Designing a nanobody against a reactive intermediate/imine deaminase

An arginine on a helix, with aspartates nearby, marks this site on a reactive intermediate/imine deaminase from Microbacteriaceae. The site also holds alanines, glutamates, a tryptophan and a loop bearing a proline and another arginine.

Target sequence: MTGPDRSGRPEAVLRRIPAEAEADALSADAVVVAGTVYSTVIPTDEHDELAGSTIESQAEQAIANLDAVLRSAGSDLASIAHLTIHLTDISRDRAGFNAVYREWFPSDRVPVRCAVGVAALARPGMLVELTAIAAVTAPSGR

Starting nanobody: QVQLQESGGGLVQAGGSLRLSCAASGSISRKDPMGWYRQAPGKQREFVAISKKKLTPLAGSVKGRFTISRDNAKNTVYLQMNSLEPEDTAVYYCNVDNDYYHYWGQGTQVTVSA

Here is the predicted structure of the unmutated complex.
């Protein structure tokens, strides 16, 4: 009796990372569409806890997390086109963030970037969140 | 020019552990990131872990189960894999990522049986 045609509505061609979300997940770690990676990261460590209480410790952890998520999507830090830096206290923390940033982004491979102050982030004590738009890297030989 | 040699793969039952090693030789710096990727049958090669600067971030799927470490004196990176699952079955590739090139080993097979 029911519809014999199982073709559903067209889907956008997206690759989500991870491909199978946890049961109550609100977001993917990254989405790849048309060779472009979209991701946001927070400065949590391997125990899902904020990496210390200073901007320096949280910045380093967030940038390392971003590198890992981008690599999981076939990208990396050097392939970031645009980076948005959300700081809960930009007047206090911009300089400390930038000091860490310089250690991870060589000046010949910097992205377009925007640093903004925000009223709050999702976790108490979270000082920074990073949003990135990156290119999937070109296929290497073999 | 960098040559990479993986070892330590094998067959293990679910819940078990393995430790992979990758020795690098040639033109490698102690500061060049080293890491691991894997490729399961029918899938694309995927990131597992990297040792870069003083941090060792992991792919989300292996957090809490895998640990990466590095011995700079031996130019060797290790992947400790605990609580292995059948979904971890893959060829594991060592990687060196020096600002200009990715270098890859030939891979070591890890098979996790139910």
């Amino acid at each position: 009796m029911t519809g014999p045609d199982r073709s559903g509505r067209p889907e956008a061609v997206l690759r989500r990372i991870p491909a199978e979300a946890e049961a109550d997940a609100l977001s993917a770690d990254a989405v790849v569409v048309a060779g472009t990676v979209y991701s946001t990261v927070i400065p949590t460590d391997e125990h899902d806890e904020l990496a210390g209480s200073t901007i320096e410790s949280q910045a380093e952890q967030a940038i390392a997390n971003l590198d890992a998520v981008l690599r999981s999507a076939g990208s990396d830090l050097a392939s970031i086109a645009h980076l948005t830096i959300h700081l809960t206290d930009i007047s206090r923390d911009r300089a400390g963030f930038n000091a860490v940033y310089r250690e991870w982004f060589p000046s010949d491979r910097v992205p377009v970037r925007c640093a903004v102050g925000v009223a709050a982030l999702a976790r108490p004590g979270m000082l920074v969140e990073l949003t990135a738009i990156a290119a999937v890297t070109a296929p290497s030989g073999r | 020019q960098v040559q990479l040699q993986e070892s330590g793969g094998g067959l293990v039952q679910a819940g078990g552990s393995l430790r992979l090693s990758c020795a690098a030789s040639g033109s490698i710096s102690r500061k060049d990131p080293m890491g691991w990727y894997r490729q399961a049958p029918g899938k694309q090669r995927e990131f597992v872990a990297i040792s870069k600067k003083k941090l060792t971030p992991l792919a989300g799927s292996v957090k809490g189960r895998f640990t990466i470490s590095r011995d700079n004196a031996k130019n060797t990176v290790y992947l400790q894999m605990n609580s292995l699952e059948p979904e971890d079955t893959a060829v594991y590739y060592c990687n060196v990522d020096n600002d200009y090139y990715h270098y890859w080993g030939q891979g070591t097979q890890v098979t996790v049986s139910a």

Every verdict on binding, like every structure here, comes from computation rather than measurement. Residues are numbered sequentially along each chain, not by an antibody scheme. Each variant mutates the binder's best design so far and is compared with it.

1. What happens on changing proline 57 to aspartate in CDR2, where the proline rests against the target's Ala64 and Ala68? Prediction: Binding is expected to be much weaker. No reliable binding pose emerges, probably because the alanines' methyl groups offer nothing to compensate a buried charge.

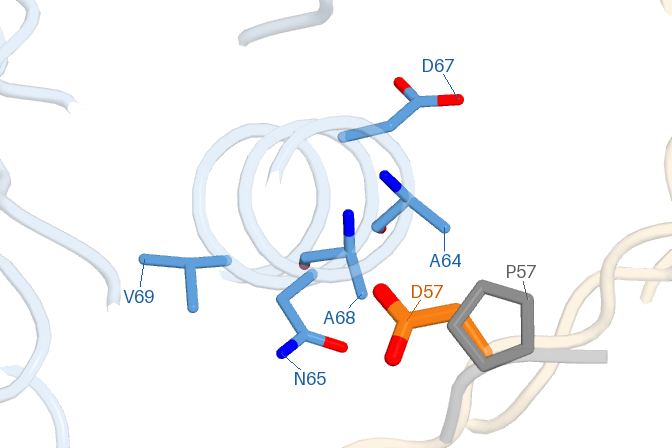
Proline 57 to aspartate, overlaid on the earlier pose, with the old side chain gray, the new one orange and target residues, including Ala64 and Ala68, blue. Each close-up shows one of several predicted models, with close polar atoms joined by dashes; the text follows the consensus of the predictions, so the two can differ.

2. Next door, Leu58 only grazes the target's Ala68, so what does leucine 58 to tryptophan do? Prediction: The variant ranks about the same and is not kept. Tryptophan also just brushes that alanine, suggesting a peripheral position with room to spare.

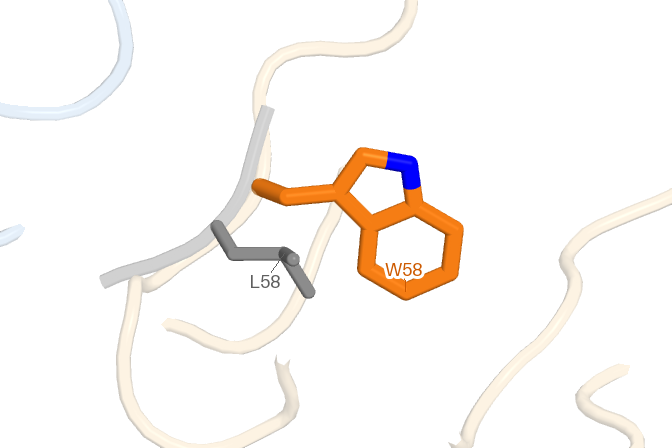
Leucine 58 to tryptophan, with no target residue near enough to draw.

3. In CDR2, Lys52 forms a salt bridge with target Asp67, Lys53 hydrogen-bonds to the backbone of target Glu103, and both touch target Trp104. What follows from lysine 52 to valine and lysine 53 to arginine, plus proline 57 to phenylalanine over the alanines? Prediction: The combination ranks far worse. It has no dependable pose, so the damage cannot be assigned to one mutation.

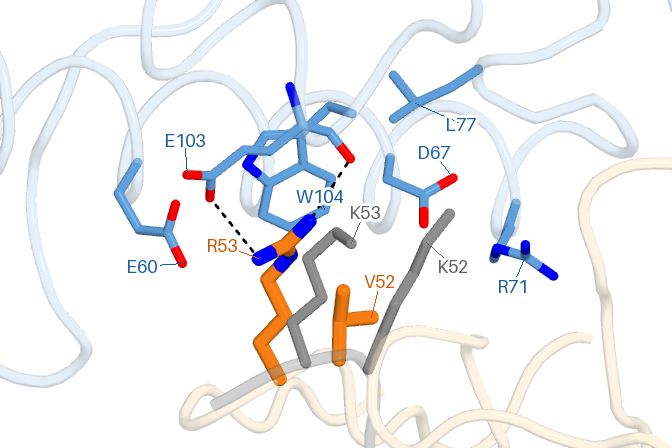
Lysine 53 to arginine and lysine 52 to valine, near target Asp67, Glu103 and Trp104.

4. CDR1's Pro33 makes no steady contact, while CDR3's Asp97 pairs with target Arg71. What if lysine 53 to arginine comes with proline 33 to leucine and aspartate 97 to glutamate? Prediction: Together they are predicted to improve binding, and all are carried forward. Arg53 forms salt bridges with target Glu60 and Glu103, Glu97 keeps its partner, and Leu33 skims the surface, although Lys52 loses its bridge. The new charge pairs may explain the gain, but no mutation is isolated.

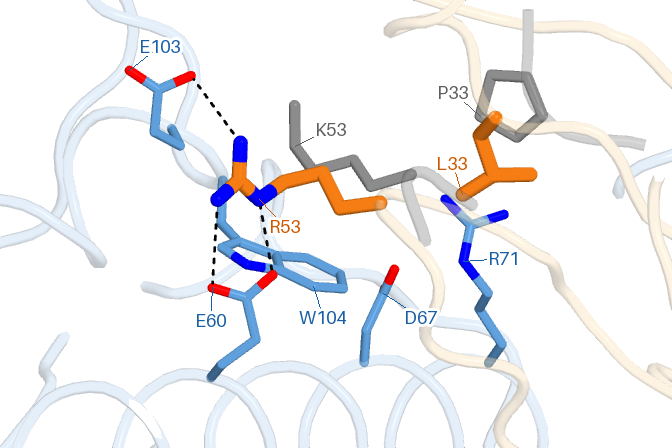
Lysine 53 to arginine and proline 33 to leucine, near target Glu60, Arg71 and Glu103.

5. Asp99 in CDR3 touches target Pro106 and holds target Arg109 by a salt bridge and a backbone hydrogen bond. How does aspartate 99 to valine fare? Prediction: Modelled binding is weaker. Valine touches both residues and keeps the hydrogen bond, so the missing charge pair is the likely cost.

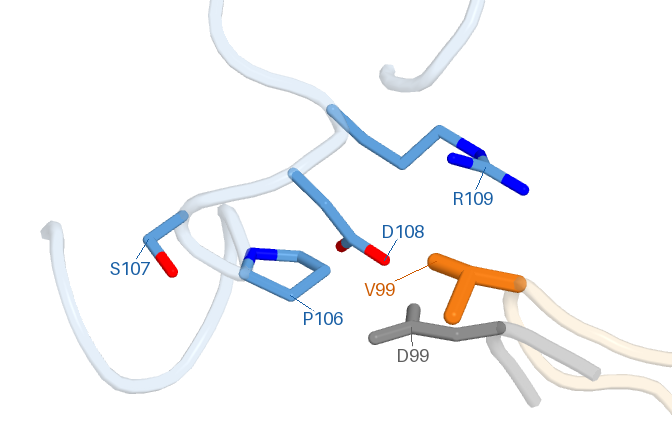
Aspartate 99 to valine, beside target Pro106 and Arg109.

6. Tyr101 in CDR3 has no steady contact with the target, so what comes of tyrosine 101 to arginine? Prediction: The variant ranks better and becomes the best design so far. Arg101 makes no steady contact either, but neighboring Tyr100 now lies against target Pro106 and Arg109. The benefit may be indirect, through the loop's shape.

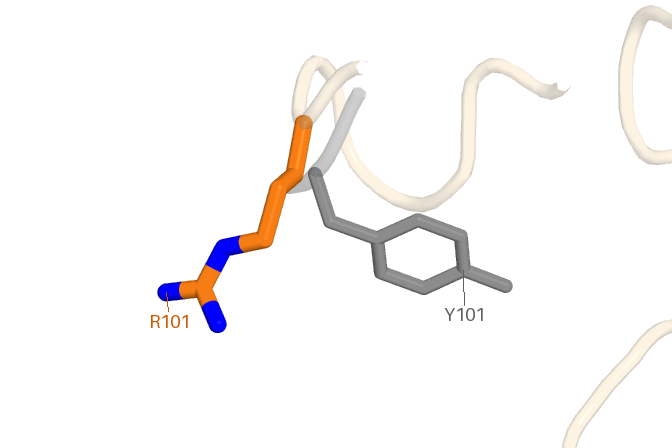
Tyrosine 101 to arginine, with no target residue within drawing range.

7. What about tyrosine 100 to alanine at that new contact, with arginine 53 to glutamine at the target's glutamates and leucine 58 to tyrosine at the rim? Prediction: This set is predicted to be very harmful. Gln53 has no steady contact, Ala100 only grazes target Arg109, and Tyr58 stays peripheral. Lost salt bridges and lost ring packing could both contribute.

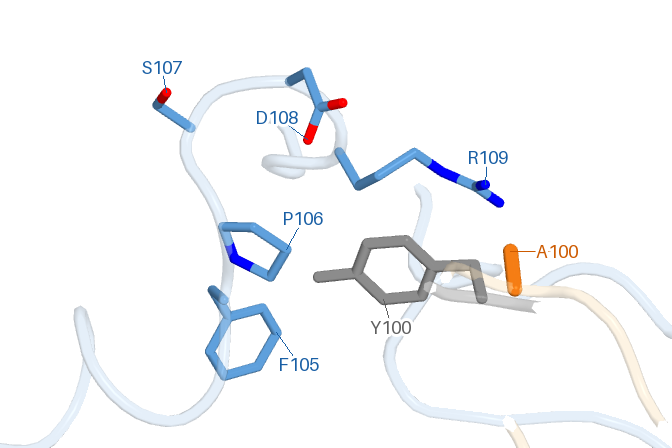
Tyrosine 100 to alanine, beside target Pro106 and Arg109.

8. CDR2's Leu55 sits against target Glu60, Gln61, Ala64 and Trp104. What results from leucine 55 to valine, with glutamate 97 to tyrosine opposite target Arg71 and tyrosine 100 to tryptophan by target Pro106? Prediction: Computed binding is far weaker, and the nanobody cannot be placed with confidence. Reduced packing, a lost charge or an oversized ring might each be responsible.

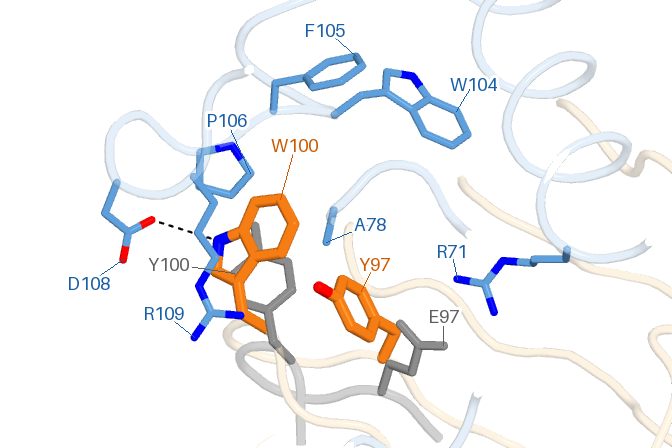
Tyrosine 100 to tryptophan and glutamate 97 to tyrosine, near target Arg71, Pro106 and Arg109.

9. Suppose we combine leucine 55 to phenylalanine by target Trp104, leucine 58 to tyrosine by target Ala68, and glutamate 97 to threonine by target Arg71. Where does this variant rank? Prediction: It ranks far worse, without a trustworthy pose. Like the previous variant it removes the acid at position 97, which is suggestive but does not single out a cause.

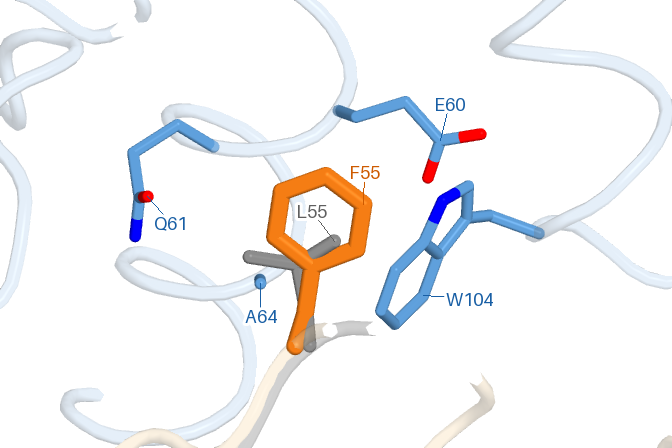
Leucine 55 to phenylalanine, among target Glu60, Gln61, Ala64 and Trp104.

10. CDR2's Ile50 touches target Asp67 and Arg71. What is the effect of isoleucine 50 to leucine, with arginine 53 to lysine at the target's glutamates and tyrosine 100 to histidine at its loop? Prediction: The trio is predicted to be harmless, but brings no gain and is dropped. Lys53 retains both salt bridges, Leu50 keeps target Asp67, and His100 keeps target Pro106. Some packing disappears, yet similar chemistry apparently suffices.

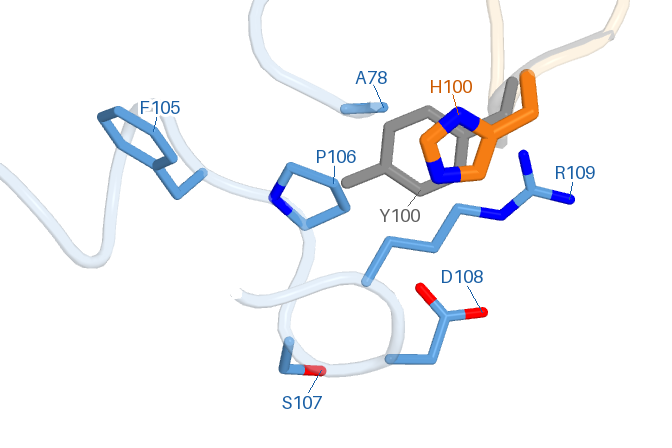
Tyrosine 100 to histidine, beside target Pro106 and Arg109.

11. With Tyr100 lying against target Pro106 and Arg109, what does tyrosine 100 to leucine do alone? Prediction: The mutation is predicted to impair binding. Leucine keeps the arginine contact but loses the proline, and new contacts from the binder's own Trp104 to target Pro139 and Ser140 do not compensate. A flat ring plausibly stacks on proline better than a branched chain does.

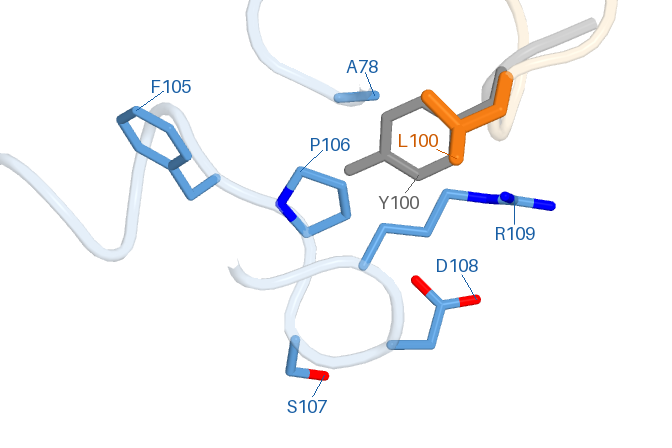
Tyrosine 100 to leucine, near target Ala78, Pro106 and Arg109.

12. Back at the target's Ala64 and Ala68, how does proline 57 to phenylalanine fare by itself? Prediction: It ranks far worse. The ring touches both alanines and adds target Asn65, while Ile50 and Arg53 lose some packing. Its bulk may displace CDR2, or the loop may need proline's rigidity.

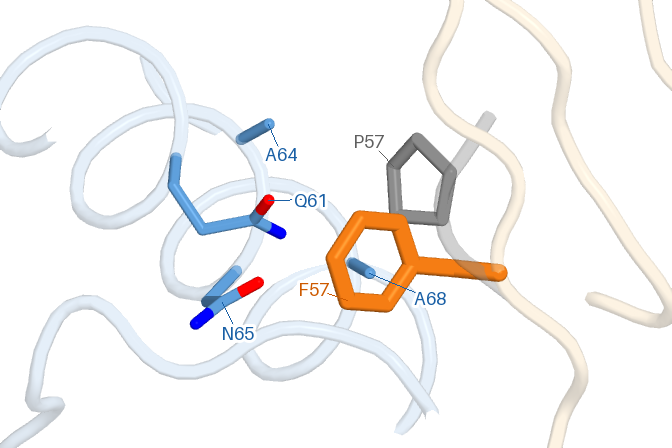
Proline 57 to phenylalanine, beside target Ala64, Asn65 and Ala68.

13. Leu33 skims target Asp67 and Arg71, and Lys52 leans on target Trp104. What if leucine 33 to aspartate and lysine 52 to phenylalanine accompany proline 57 to phenylalanine? Prediction: Expected binding is much weaker, and no convincing pose is found. Phe57 is damaging alone and could account for this, leaving the other mutations unjudged.

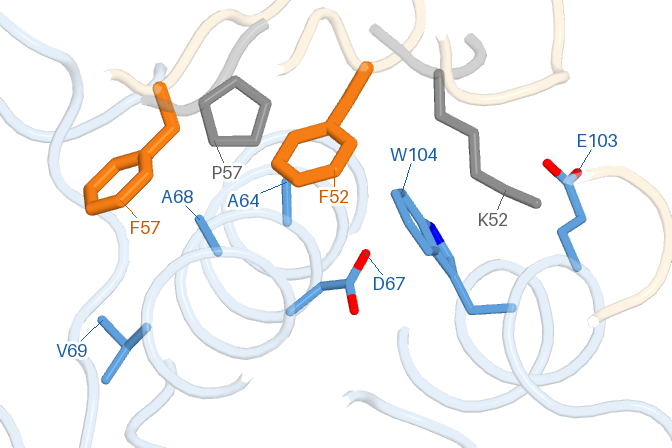
Proline 57 to phenylalanine and lysine 52 to phenylalanine, near target Ala64, Ala68 and Trp104.

14. How about isoleucine 50 to leucine by target Arg71, arginine 53 to isoleucine at the target's glutamates, and tyrosine 100 to phenylalanine by target Pro106? Prediction: These are predicted to impair binding severely, leaving no reliable pose. Since Leu50 is tolerated in variant 10 and Phe100 keeps a ring, suspicion falls on the lost positive charge, though it is not tested separately.

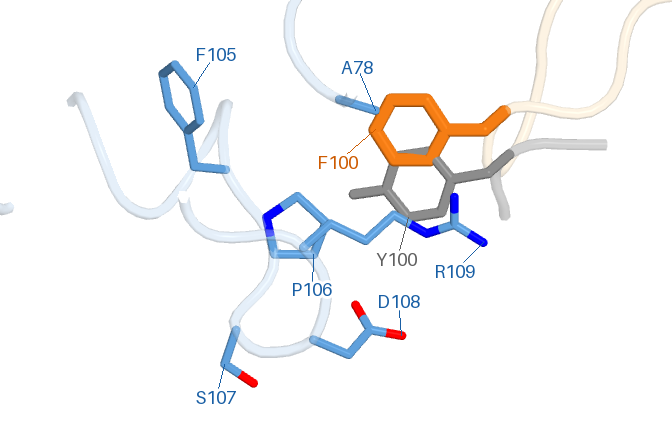
Tyrosine 100 to phenylalanine, near target Ala78, Pro106 and Arg109.

15. What does leucine 55 to phenylalanine do alone, where leucine meets target Glu60, Gln61, Ala64 and Trp104? Prediction: It is predicted to be helpful and is kept. Phe55 touches the same residues, perhaps covering them more fully. Elsewhere some packing is lost, while the binder's Tyr37 reaches target Pro139 and its Asp99 hydrogen-bonds to the backbone of target Ser107. Variant 9 therefore probably suffers from its other mutations.

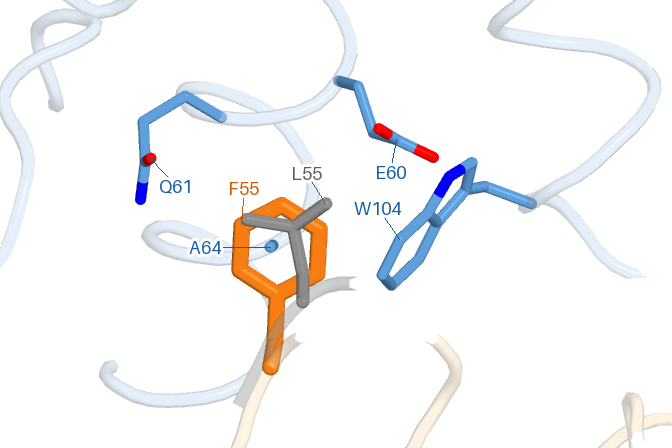
Leucine 55 to phenylalanine, facing target Glu60, Gln61, Ala64 and Trp104.

16. Glu97 pairs with target Arg71 but also lies near the like-charged target Asp76. Which way does glutamate 97 to isoleucine tip the balance? Prediction: The variant ranks far worse and has no settled pose. The salt bridge seems to outweigh any repulsion, consistent with the variants carrying tyrosine or threonine here.

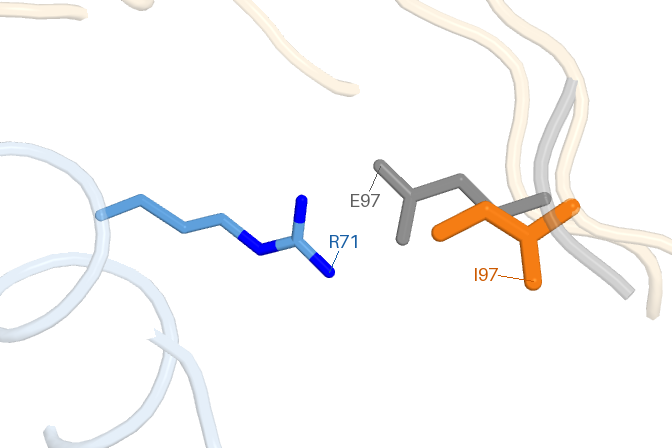
Glutamate 97 to isoleucine, overlaid on the earlier pose beside target Arg71.

The best design overall is variant 15, carrying Leu33, Arg53, Phe55, Glu97 and Arg101. It ranks far better than the start, and its interface is predicted with moderate confidence. In this final model, Arg101 forms a salt bridge with target Asp108, a contact not seen when the mutation first appears.

Final nanobody: QVQLQESGGGLVQAGGSLRLSCAASGSISRKDLMGWYRQAPGKQREFVAISKRKFTPLAGSVKGRFTISRDNAKNTVYLQMNSLEPEDTAVYYCNVENDYRHYWGQGTQVTVSA

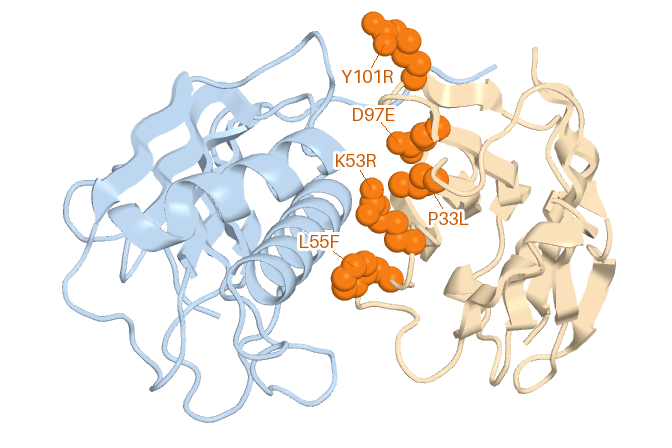
The final complex, with the target pale blue, the binder pale orange and side chains that differ from the start as orange spheres.

What, then, does this target want from a binder? The predictions favor matched charges: an acid at binder position 97 for target Arg71, aspartate at 99 by the loop bearing target Arg109, and probably arginine or lysine at 53 for target Glu60 and Glu103. Arginine is also preferred to tyrosine at 101.

For packing, they favor phenylalanine at 55 against target Trp104, compact proline at 57 over the helix alanines, and tyrosine at 100 against target Pro106. Position 58 appears to matter little. They argue against charge or bulk at 57, uncharged replacements at 97, 99 and probably 53, and giving up the ring at 100.